# Substitutions in a minibinder against a bacterial DUF523 protein

The target was a bacterial DUF523 domain-containing protein, possibly a single domain of a larger chain. Its binding site combined loops rich in aromatic residues with short stretches of strand and helix.

Target sequence: MQSILFVSHCILNTAAKVVLYNQAEIDAEEQLRRRFVGRALETGVQLIQLPCPEFTLYGAHRWGHVSDQFDNPFFRDHCRRILEPVLQQMEEYLACGERFEVLGVVGVDGSPSCGVDYTCTADWYGSFDGRQGLDDTLASCQLVRRPGVFMRVLTEMLAERGWQDRVIVRSLFAPEPEKCMGLLPAD

Starting minibinder, 65 residues: GEMREKMQELIEEIEEVVEKNDDPEEVFKIAVDMIAEFLDENDDADDEDIAQLIYFLFYIQINYR

The predicted pose of the binder on its target:
């Protein structure tokens, strides 16, 4: 039995992420990421990287976003397009259940695209030029209990195929490390 | 440069002020108020600088829930 686990792009490649200046957040998430990937390798779990919906649309020179900016029909269609080949792979792995076990999909909580339990929102529209409404924008920043747009589209695509109860979706989240670590075999 | 150093000092000051506060709503309000005051005093902060302070507000919400 071969264990298969699908992971958000940035779990295997942090070089493509939006640059953050806060070192404490970077360190905590990085420590969990290394622990998670390391145990997957040590226990023989085979990792499949999801495409990054942000990098594949905006490239390396992008800013960070909040989920509200991604929740439009164009970004959702982009997510669907890049996920279709992934779901074809899932279909074959699920069809050969005597040989393969799909452990699930792991996103990254807080991400506007890859959040599972939590995503980020704000009334953040356009340039801050002239700084009109900036105080209101700052006050509107909120971590909310809902998926990021990419993971919402993924969940919809799983449900369309009847796989919503066959494919577990969990998150890497430094404050709650067992959410992702619990998917992996014990040492 | 100089703006990034000022922002790092702001972030450290905010963390010190909220370190022992266990009320998530008050922690967030303190952070927003301190950032707003900083931006009022530093009108040369650009859109990227402001975005980084927004990212820090999400960090606050993750760690002070």
């Amino acid at each position: 039995m071969q264990s298969i686990l699908f992971v958000s792009h940035c779990i295997l490649n942090t070089a493509a992420k939006v640059v953050l200046y806060n070192q404490a957040e970077i360190d905590a998430e990085e420590q969990l990421r290394r622990r998670f990937v390391g145990r997957a390798l040590e226990t023989g779990v085979q990792l499949i990287q999801l495409p990054c919906p942000e990098f594949t649309l905006y490239g390396a020179h992008r800013w960070g976003h909040v989920s509200d900016q991604f929740d439009n029909p164009f970004f959702r269609d982009h997510c669907r397009r890049i996920l279709e080949p992934v779901l074809q792979q899932m279909e074959e792995y699920l069809a050969c259940g005597e040989r393969f076990e799909v452990l699930g999909v792991v996103g990254v909580d807080g991400s506007p695209s890859c959040g599972v339990d939590y995503t980020c929102t704000a009334d953040w529209y356009g340039s801050f030029d002239g700084r009109q409404g900036l105080d209101d924008t700052l006050a509107s920043c909120q971590l909310v209990r809902r998926p990021g747009v990419f993971m919402r589209v993924l969940t919809e695509m799983l449900a369309e195929r009847g796989w919503q109860d066959r494919v577990i979706v969990r998150s890497l989240f430094a404050p709650e490390p067992e959410k992702c670590m619990g998917l992996l075999p014990a040492d | 440069g100089e703006m990034r150093e000022k922002m790092q000092e702001l972030i450290e000051e905010i963390e010190e002020v909220v370190e022992k506060n266990d009320d998530p709503e008050e922690v967030f309000k303190i952070a927003v108020d301190m950032i707003a005051e900083f931006l009022d005093e530093n009108d040369d902060a650009d859109d990227e600088d402001i975005a980084q302070l927004i990212y820090f507000l999400f960090y606050i919400q993750i760690n002070y829930r």

The binder's third helix supplied most of the interface, running from target Trp63 and Phe128 past Cys141 to Pro175. The second helix lay against target Leu134 and Leu138, and the first reached target Tyr21. All structures and binding effects here were computed rather than measured, and may be mistaken.

## Phe58Asn

Phe58Asn gave a large predicted loss against the starting design. From the third helix, the phenylalanine had packed against target Val66, Cys120, Thr121, Cys141 and Gln142. With asparagine there, the binder could not be placed reliably. A small polar amide probably could not stand in for a ring on this largely nonpolar patch.

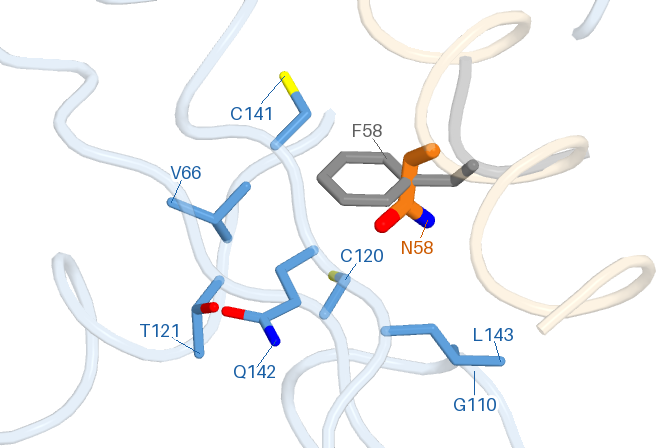
Phe58Asn laid onto the earlier design's pose, with the old side chain gray, the new one orange, and target residues including Val66, Cys120 and Cys141 blue. Throughout, dashed lines are the polar contacts of just the one model drawn; only those that persist from model to model count as bonds in the text.

## Arg65Ser

Computed binding went down with Arg65Ser. The binder's terminal arginine had made a hydrogen bond to target Tyr118 and a salt bridge with target Glu176. Serine kept no lasting contact, presumably because it lacked both the reach and the charge.

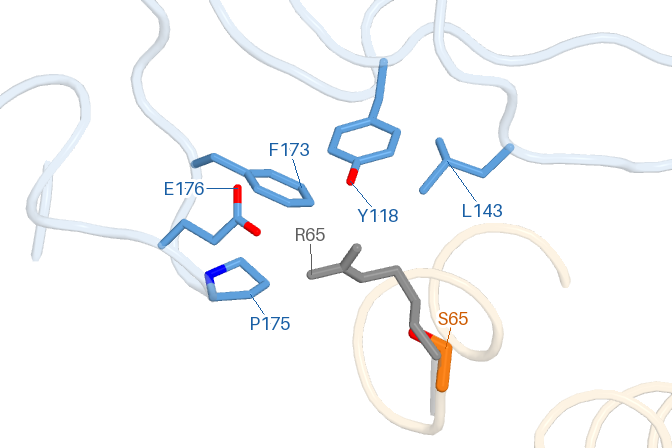
Arg65Ser beside target Tyr118, Phe173 and Glu176.

## Leu39Phe

Leu39Phe made the modelled interaction weaker. This second-helix leucine had rested on target Leu134 while its backbone hydrogen-bonded to target Arg131. Phenylalanine kept the packing but lost the bond, suggesting that the bulkier ring shifted the end of the helix relative to the arginine.

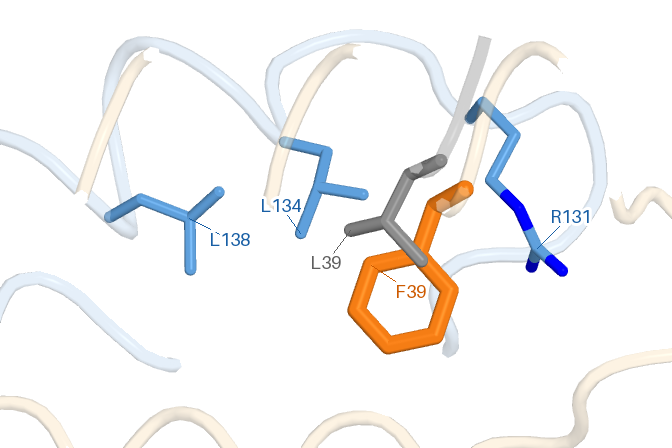
Leu39Phe with target Arg131, Leu134 and Leu138.

## Ala36Tyr

With Ala36Tyr, computed binding fell sharply. The alanine, on the second helix, had only grazed target Asp135 and Leu138, and the tyrosine variant had no dependable bound arrangement. The likeliest reading was that a gap able to take a methyl group had no room for a phenol ring.

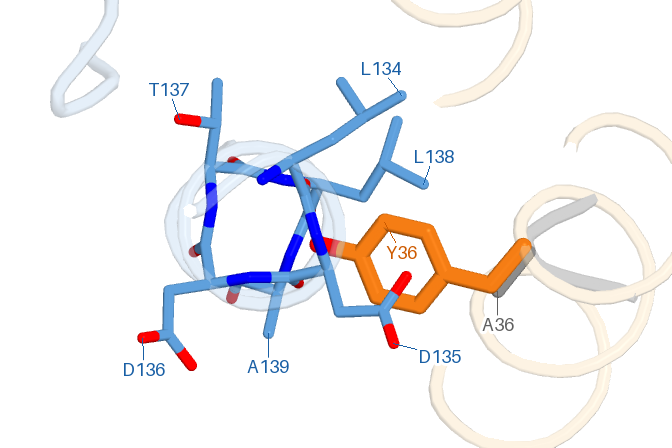
Ala36Tyr superimposed on the earlier design's pose, near target Leu134, Asp135 and Leu138.

## Ile35Ser

A large predicted loss followed Ile35Ser, leaving the starting design as the current lead. The isoleucine had joined the second helix to target Leu138, and the variant's position on the target was uncertain. Serine probably removed useful hydrophobic packing, and it may also have made the helix less stable.

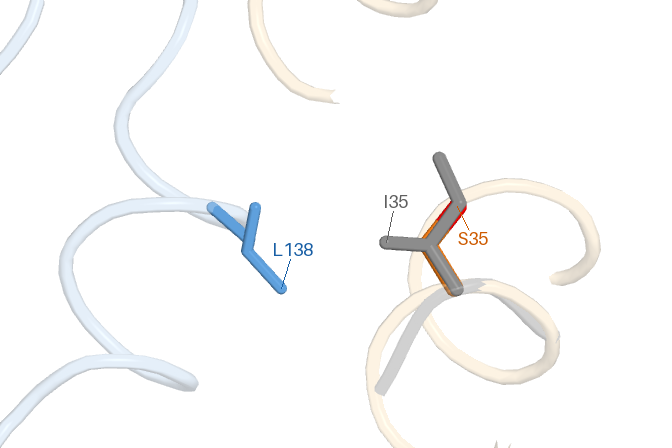
Ile35Ser overlaid on the earlier design's pose, next to target Leu138.

## Met7Ile

Met7Ile produced a predicted gain and became the current lead. Both side chains packed from the first helix against target Tyr21, so the differences lay nearby. Binder Gln8 now touched that tyrosine and hydrogen-bonded to its backbone, while binder Phe56 lost contact with target Asn22. The stiffer, branched isoleucine may have seated the helix more favorably against this loop.

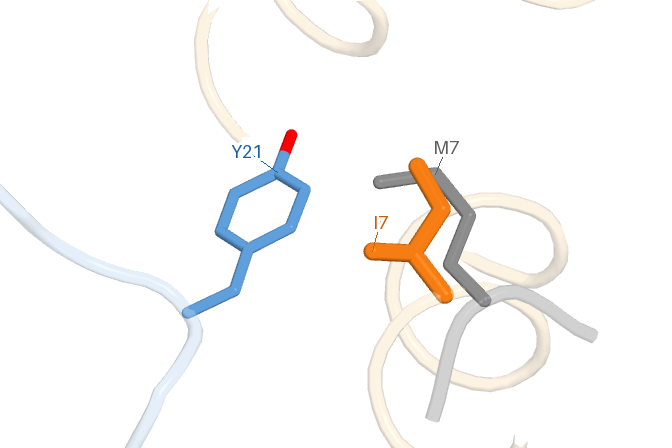
Met7Ile beside target Tyr21.

## Asn63Tyr

Computed binding went up when Asn63Tyr was added, and the substitution was carried forward. Near the end of the third helix, asparagine had made no consistent contact, whereas tyrosine reached target Ala174 and Pro175. Aromatic rings pack well against proline, which plausibly accounted for the gain. Further back along the helix, binder Ala51 also picked up target Trp63.

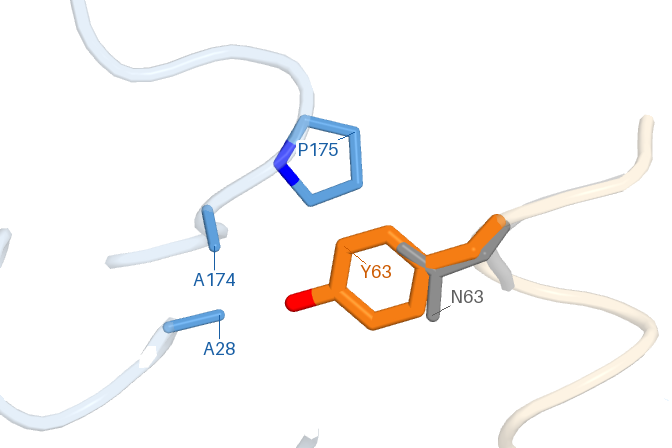
Asn63Tyr with target Ala28, Ala174 and Pro175.

## Met34Arg

Met34Arg left the modelled interaction essentially unchanged and was not kept. Neither side chain at this second-helix position engaged the target steadily, which was probably why the added charge mattered so little.

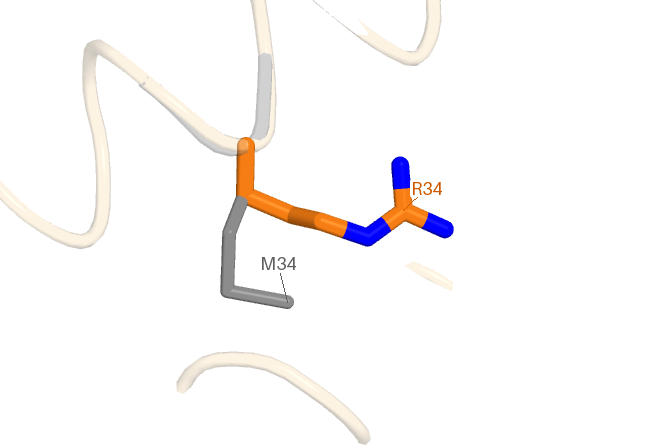
Met34Arg, with no target residue close enough to be drawn.

## Glu48Gln+Gln52Asn

The modelled interaction got stronger with Glu48Gln+Gln52Asn, and both third-helix substitutions entered the current lead. Binder Gln48 packed against target Trp63, where glutamate had found no stable partner. Binder Asn52, although shorter than glutamine, preserved the hydrogen bonds to the backbone of target Val19 and Tyr21 and the packing against Leu20 and Tyr21.

Binder Tyr55 also adjusted, moving its hydrogen bond from the backbone of target Gly64 to that of His65 and trading contact with target Val18 for His65. Binder Leu39 regained packing against target Leu134. A neutral amide may have suited the target's tryptophan better than a carboxylate did, but neither substitution was tried alone, so the gain belonged to the pair.

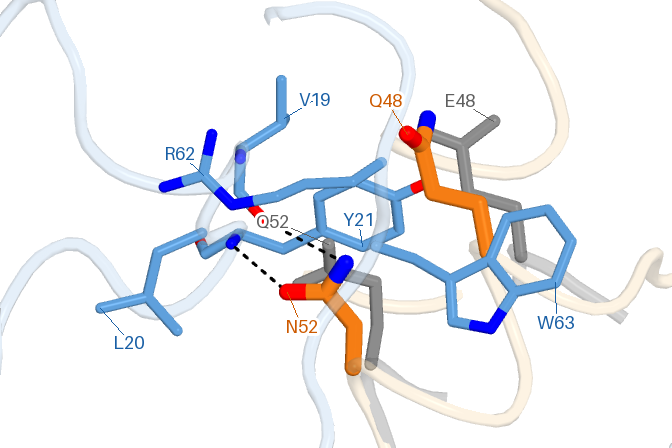
Glu48Gln+Gln52Asn among target Val19, Leu20, Tyr21, Arg62 and Trp63.

## Asp43Glu

Asp43Glu made no appreciable difference to computed binding and was dropped. In the loop between the second and third helices, either residue hydrogen-bonded to target Arg131 through its own backbone. Lengthening the side chain at the same charge would be expected to leave such a bond alone.

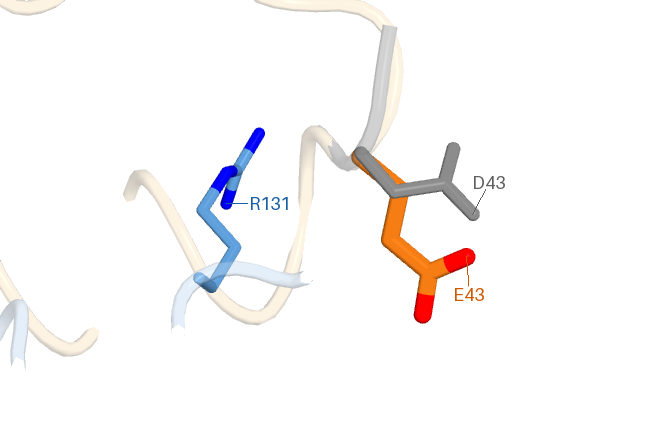
Asp43Glu next to target Arg131.

## Arg4Trp+Tyr55Ser

Arg4Trp+Tyr55Ser brought a predicted loss. On the first helix, tryptophan lay against target Tyr21 as arginine had. On the third, Tyr55 had covered target Leu20, Gly64 and His65 and bonded to the His65 backbone, but serine only brushed target Leu20 and Glu25. Binder Gln8 also stopped packing against target Tyr21, while binder Phe56 recovered target Asn22. Removal of the tyrosine seemed the likelier cause, although the tryptophan could have contributed.

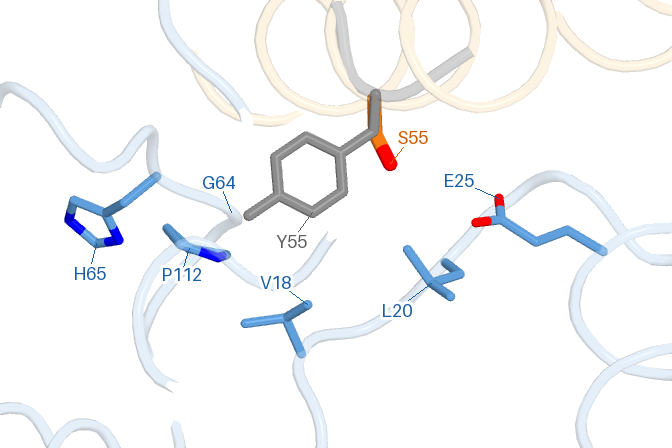
Tyr55Ser with target Leu20, Glu25, Gly64 and His65.

## Ile54Gln+Phe58Trp

The modelled interaction became much weaker with Ile54Gln+Phe58Trp. Binder Ile54 had sat against target Trp124, Phe128 and Cys141, one turn from Phe58 on its patch around target Val66 and Cys120. No trustworthy placement emerged for the variant. Glutamine may have been too polar for its aromatic neighbors, tryptophan too large for the phenylalanine's space, or both.

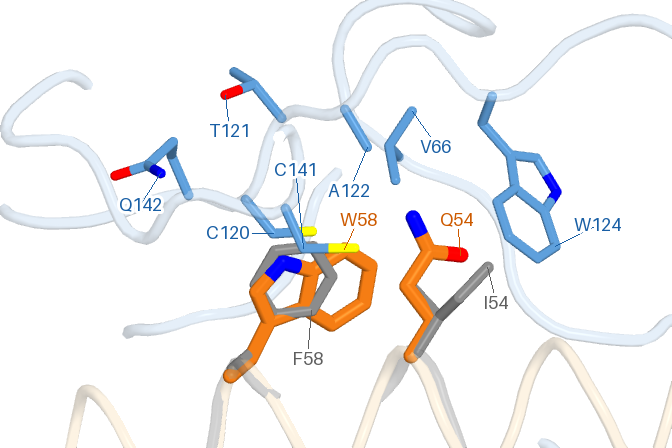
Ile54Gln+Phe58Trp near target Val66, Cys120, Trp124 and Cys141.

## Ile11Met+Asp40Lys

Computed binding held level with Ile11Met+Asp40Lys, so the current lead stood. On the first helix, methionine retained the isoleucine's contact with target Asn22 and added Tyr21. Binder Phe56 and Tyr59 also came against target Asn22. Position 40, on the second helix, merely skimmed target Arg131 with either charge. The extra contacts brought no predicted benefit, for reasons the structures did not reveal.

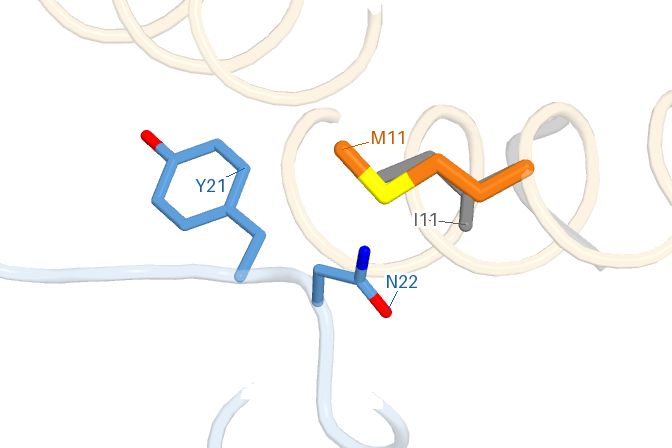
Ile11Met beside target Tyr21 and Asn22.

## Asp44Glu

Asp44Glu gave neither a predicted gain nor a loss and was set aside. This binder loop residue stayed at the fringe of target Arg131, and the longer acid formed no salt bridge with it.

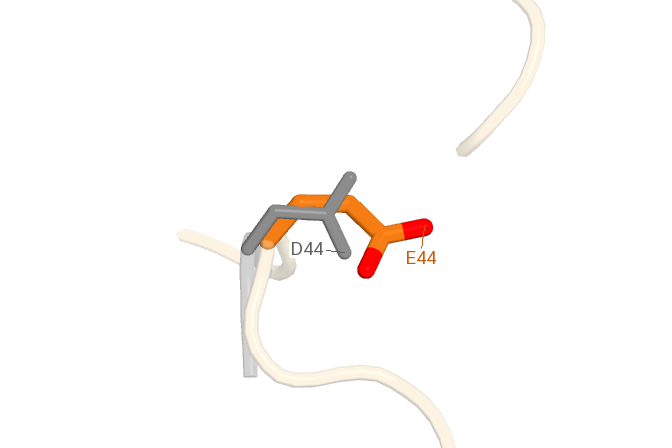
Asp44Glu, with no target residue within drawing distance.

## Asp40Lys+Asp43Glu

Combining Asp40Lys+Asp43Glu left computed binding about where it was, and neither was retained. Binder position 40 still made only glancing contact with target Arg131, and position 43 kept its backbone hydrogen bond to it. This corner of the interface appeared to depend more on the path of the main chain than on these side chains.

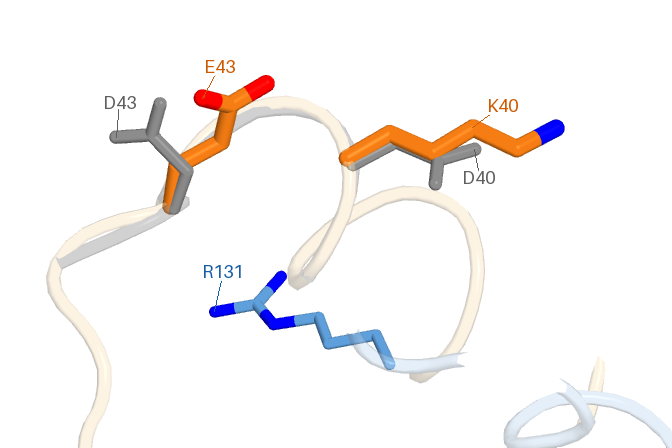
Asp40Lys+Asp43Glu around target Arg131.

## Asp49Glu+Tyr55Leu

Asp49Glu+Tyr55Leu, both on the third helix, lowered computed binding. Binder Asp49 had hydrogen-bonded to target Tyr21, whereas glutamate only packed against it. Leucine at position 55 kept target Leu20 and Gly64 but lost both the packing and the backbone bond at His65.

Contacts gained between binder Ile11, Asp47 and Tyr59 and target Tyr21, Phe128 and Asn22, respectively, did not compensate. As with the serine variant, the result suggested that the tyrosine's length and hydroxyl mattered, though the bond lost at position 49 was an equally possible cause.

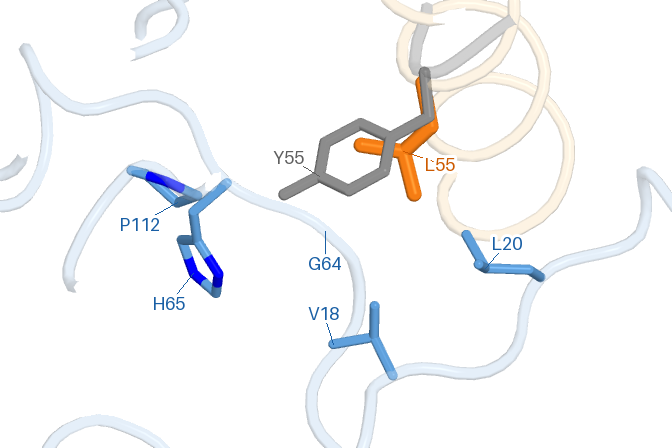
Tyr55Leu with target Val18, Leu20, Gly64 and His65.

## Asp40Lys

On its own, Asp40Lys was neutral for predicted binding and was not adopted. Lysine, like aspartate, hardly met target Arg131. Reversing a charge near an arginine might have looked costly, but the side chains were probably too loosely associated for it to matter.

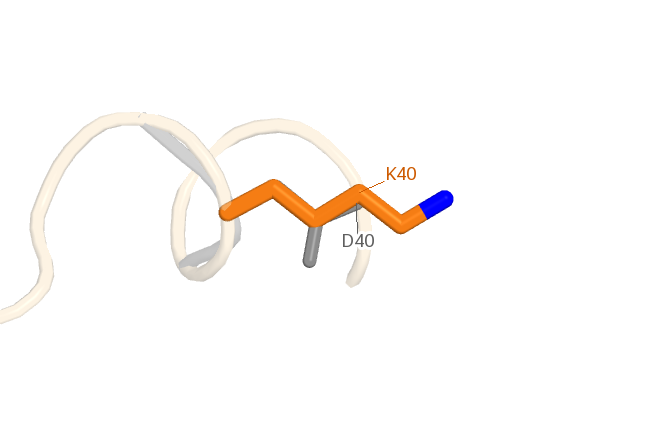
Asp40Lys, without any target residue near enough to show.

## Tyr63Trp

The modelled interaction was about as strong with Tyr63Trp, and tyrosine stayed. In the current lead, binder Tyr63 rested on target Pro175 alone, while tryptophan touched Ala174 as well. Either aromatic ring apparently captured most of what this edge of the site offered.

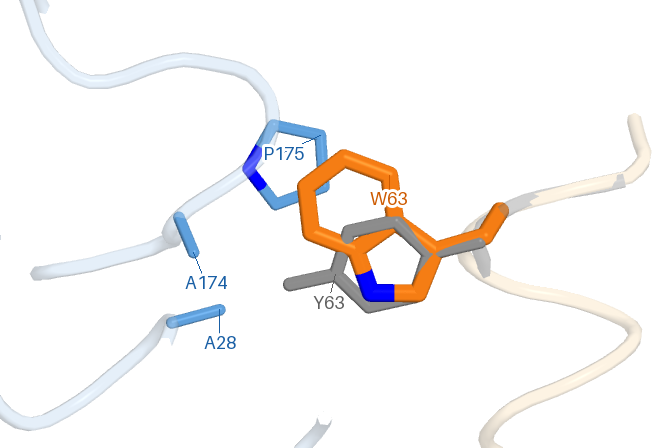
Tyr63Trp beside target Ala28, Ala174 and Pro175.

## Met7Ile+Glu48Gln+Gln52Asn+Asn63Tyr

The best design overall carried Met7Ile+Glu48Gln+Gln52Asn+Asn63Tyr. It showed a large predicted gain over the start, and its interface was modelled with confidence.

Final sequence: GEMREKIQELIEEIEEVVEKNDDPEEVFKIAVDMIAEFLDENDDADDQDIANLIYFLFYIQIYYR

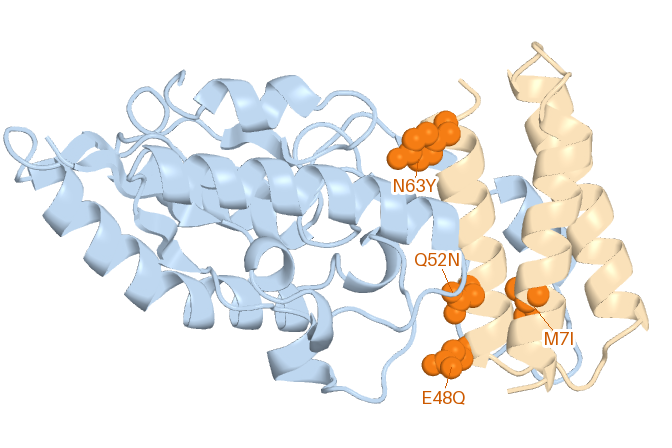
The whole final complex, with the target pale blue, the binder pale orange, and the side chains of Met7Ile, Glu48Gln, Gln52Asn and Asn63Tyr as orange spheres.

## What this target wanted from a binder

The predictions favored a closely fitted hydrophobic center. Binder Phe58 covered the patch around target Val66, Cys120 and Cys141, and binder Ile35 met target Leu138. Binder Ile54 against target Trp124 and Phe128, and binder Tyr55 reaching the backbone of target His65, also looked worth preserving, although both were changed only in pairs. The second helix fared better with alanine at 36 and leucine at 39 than with aromatic rings.

Around that center, computed binding favored isoleucine at binder position 7 against target Tyr21, an aromatic ring at 63 against target Pro175, and the amide pair Gln48 and Asn52 facing target Trp63 and the Val19 to Tyr21 loop. Arginine was preferred to serine at binder position 65, although its initial contacts were no longer evident in the final complex.

The substitutions tried at binder positions 11, 34, 40, 43 and 44 made little predicted difference. The changes to avoid, judging by the largest predicted losses, were polar residues in place of the central hydrophobic side chains and bulky rings where the binder already lay close to the target.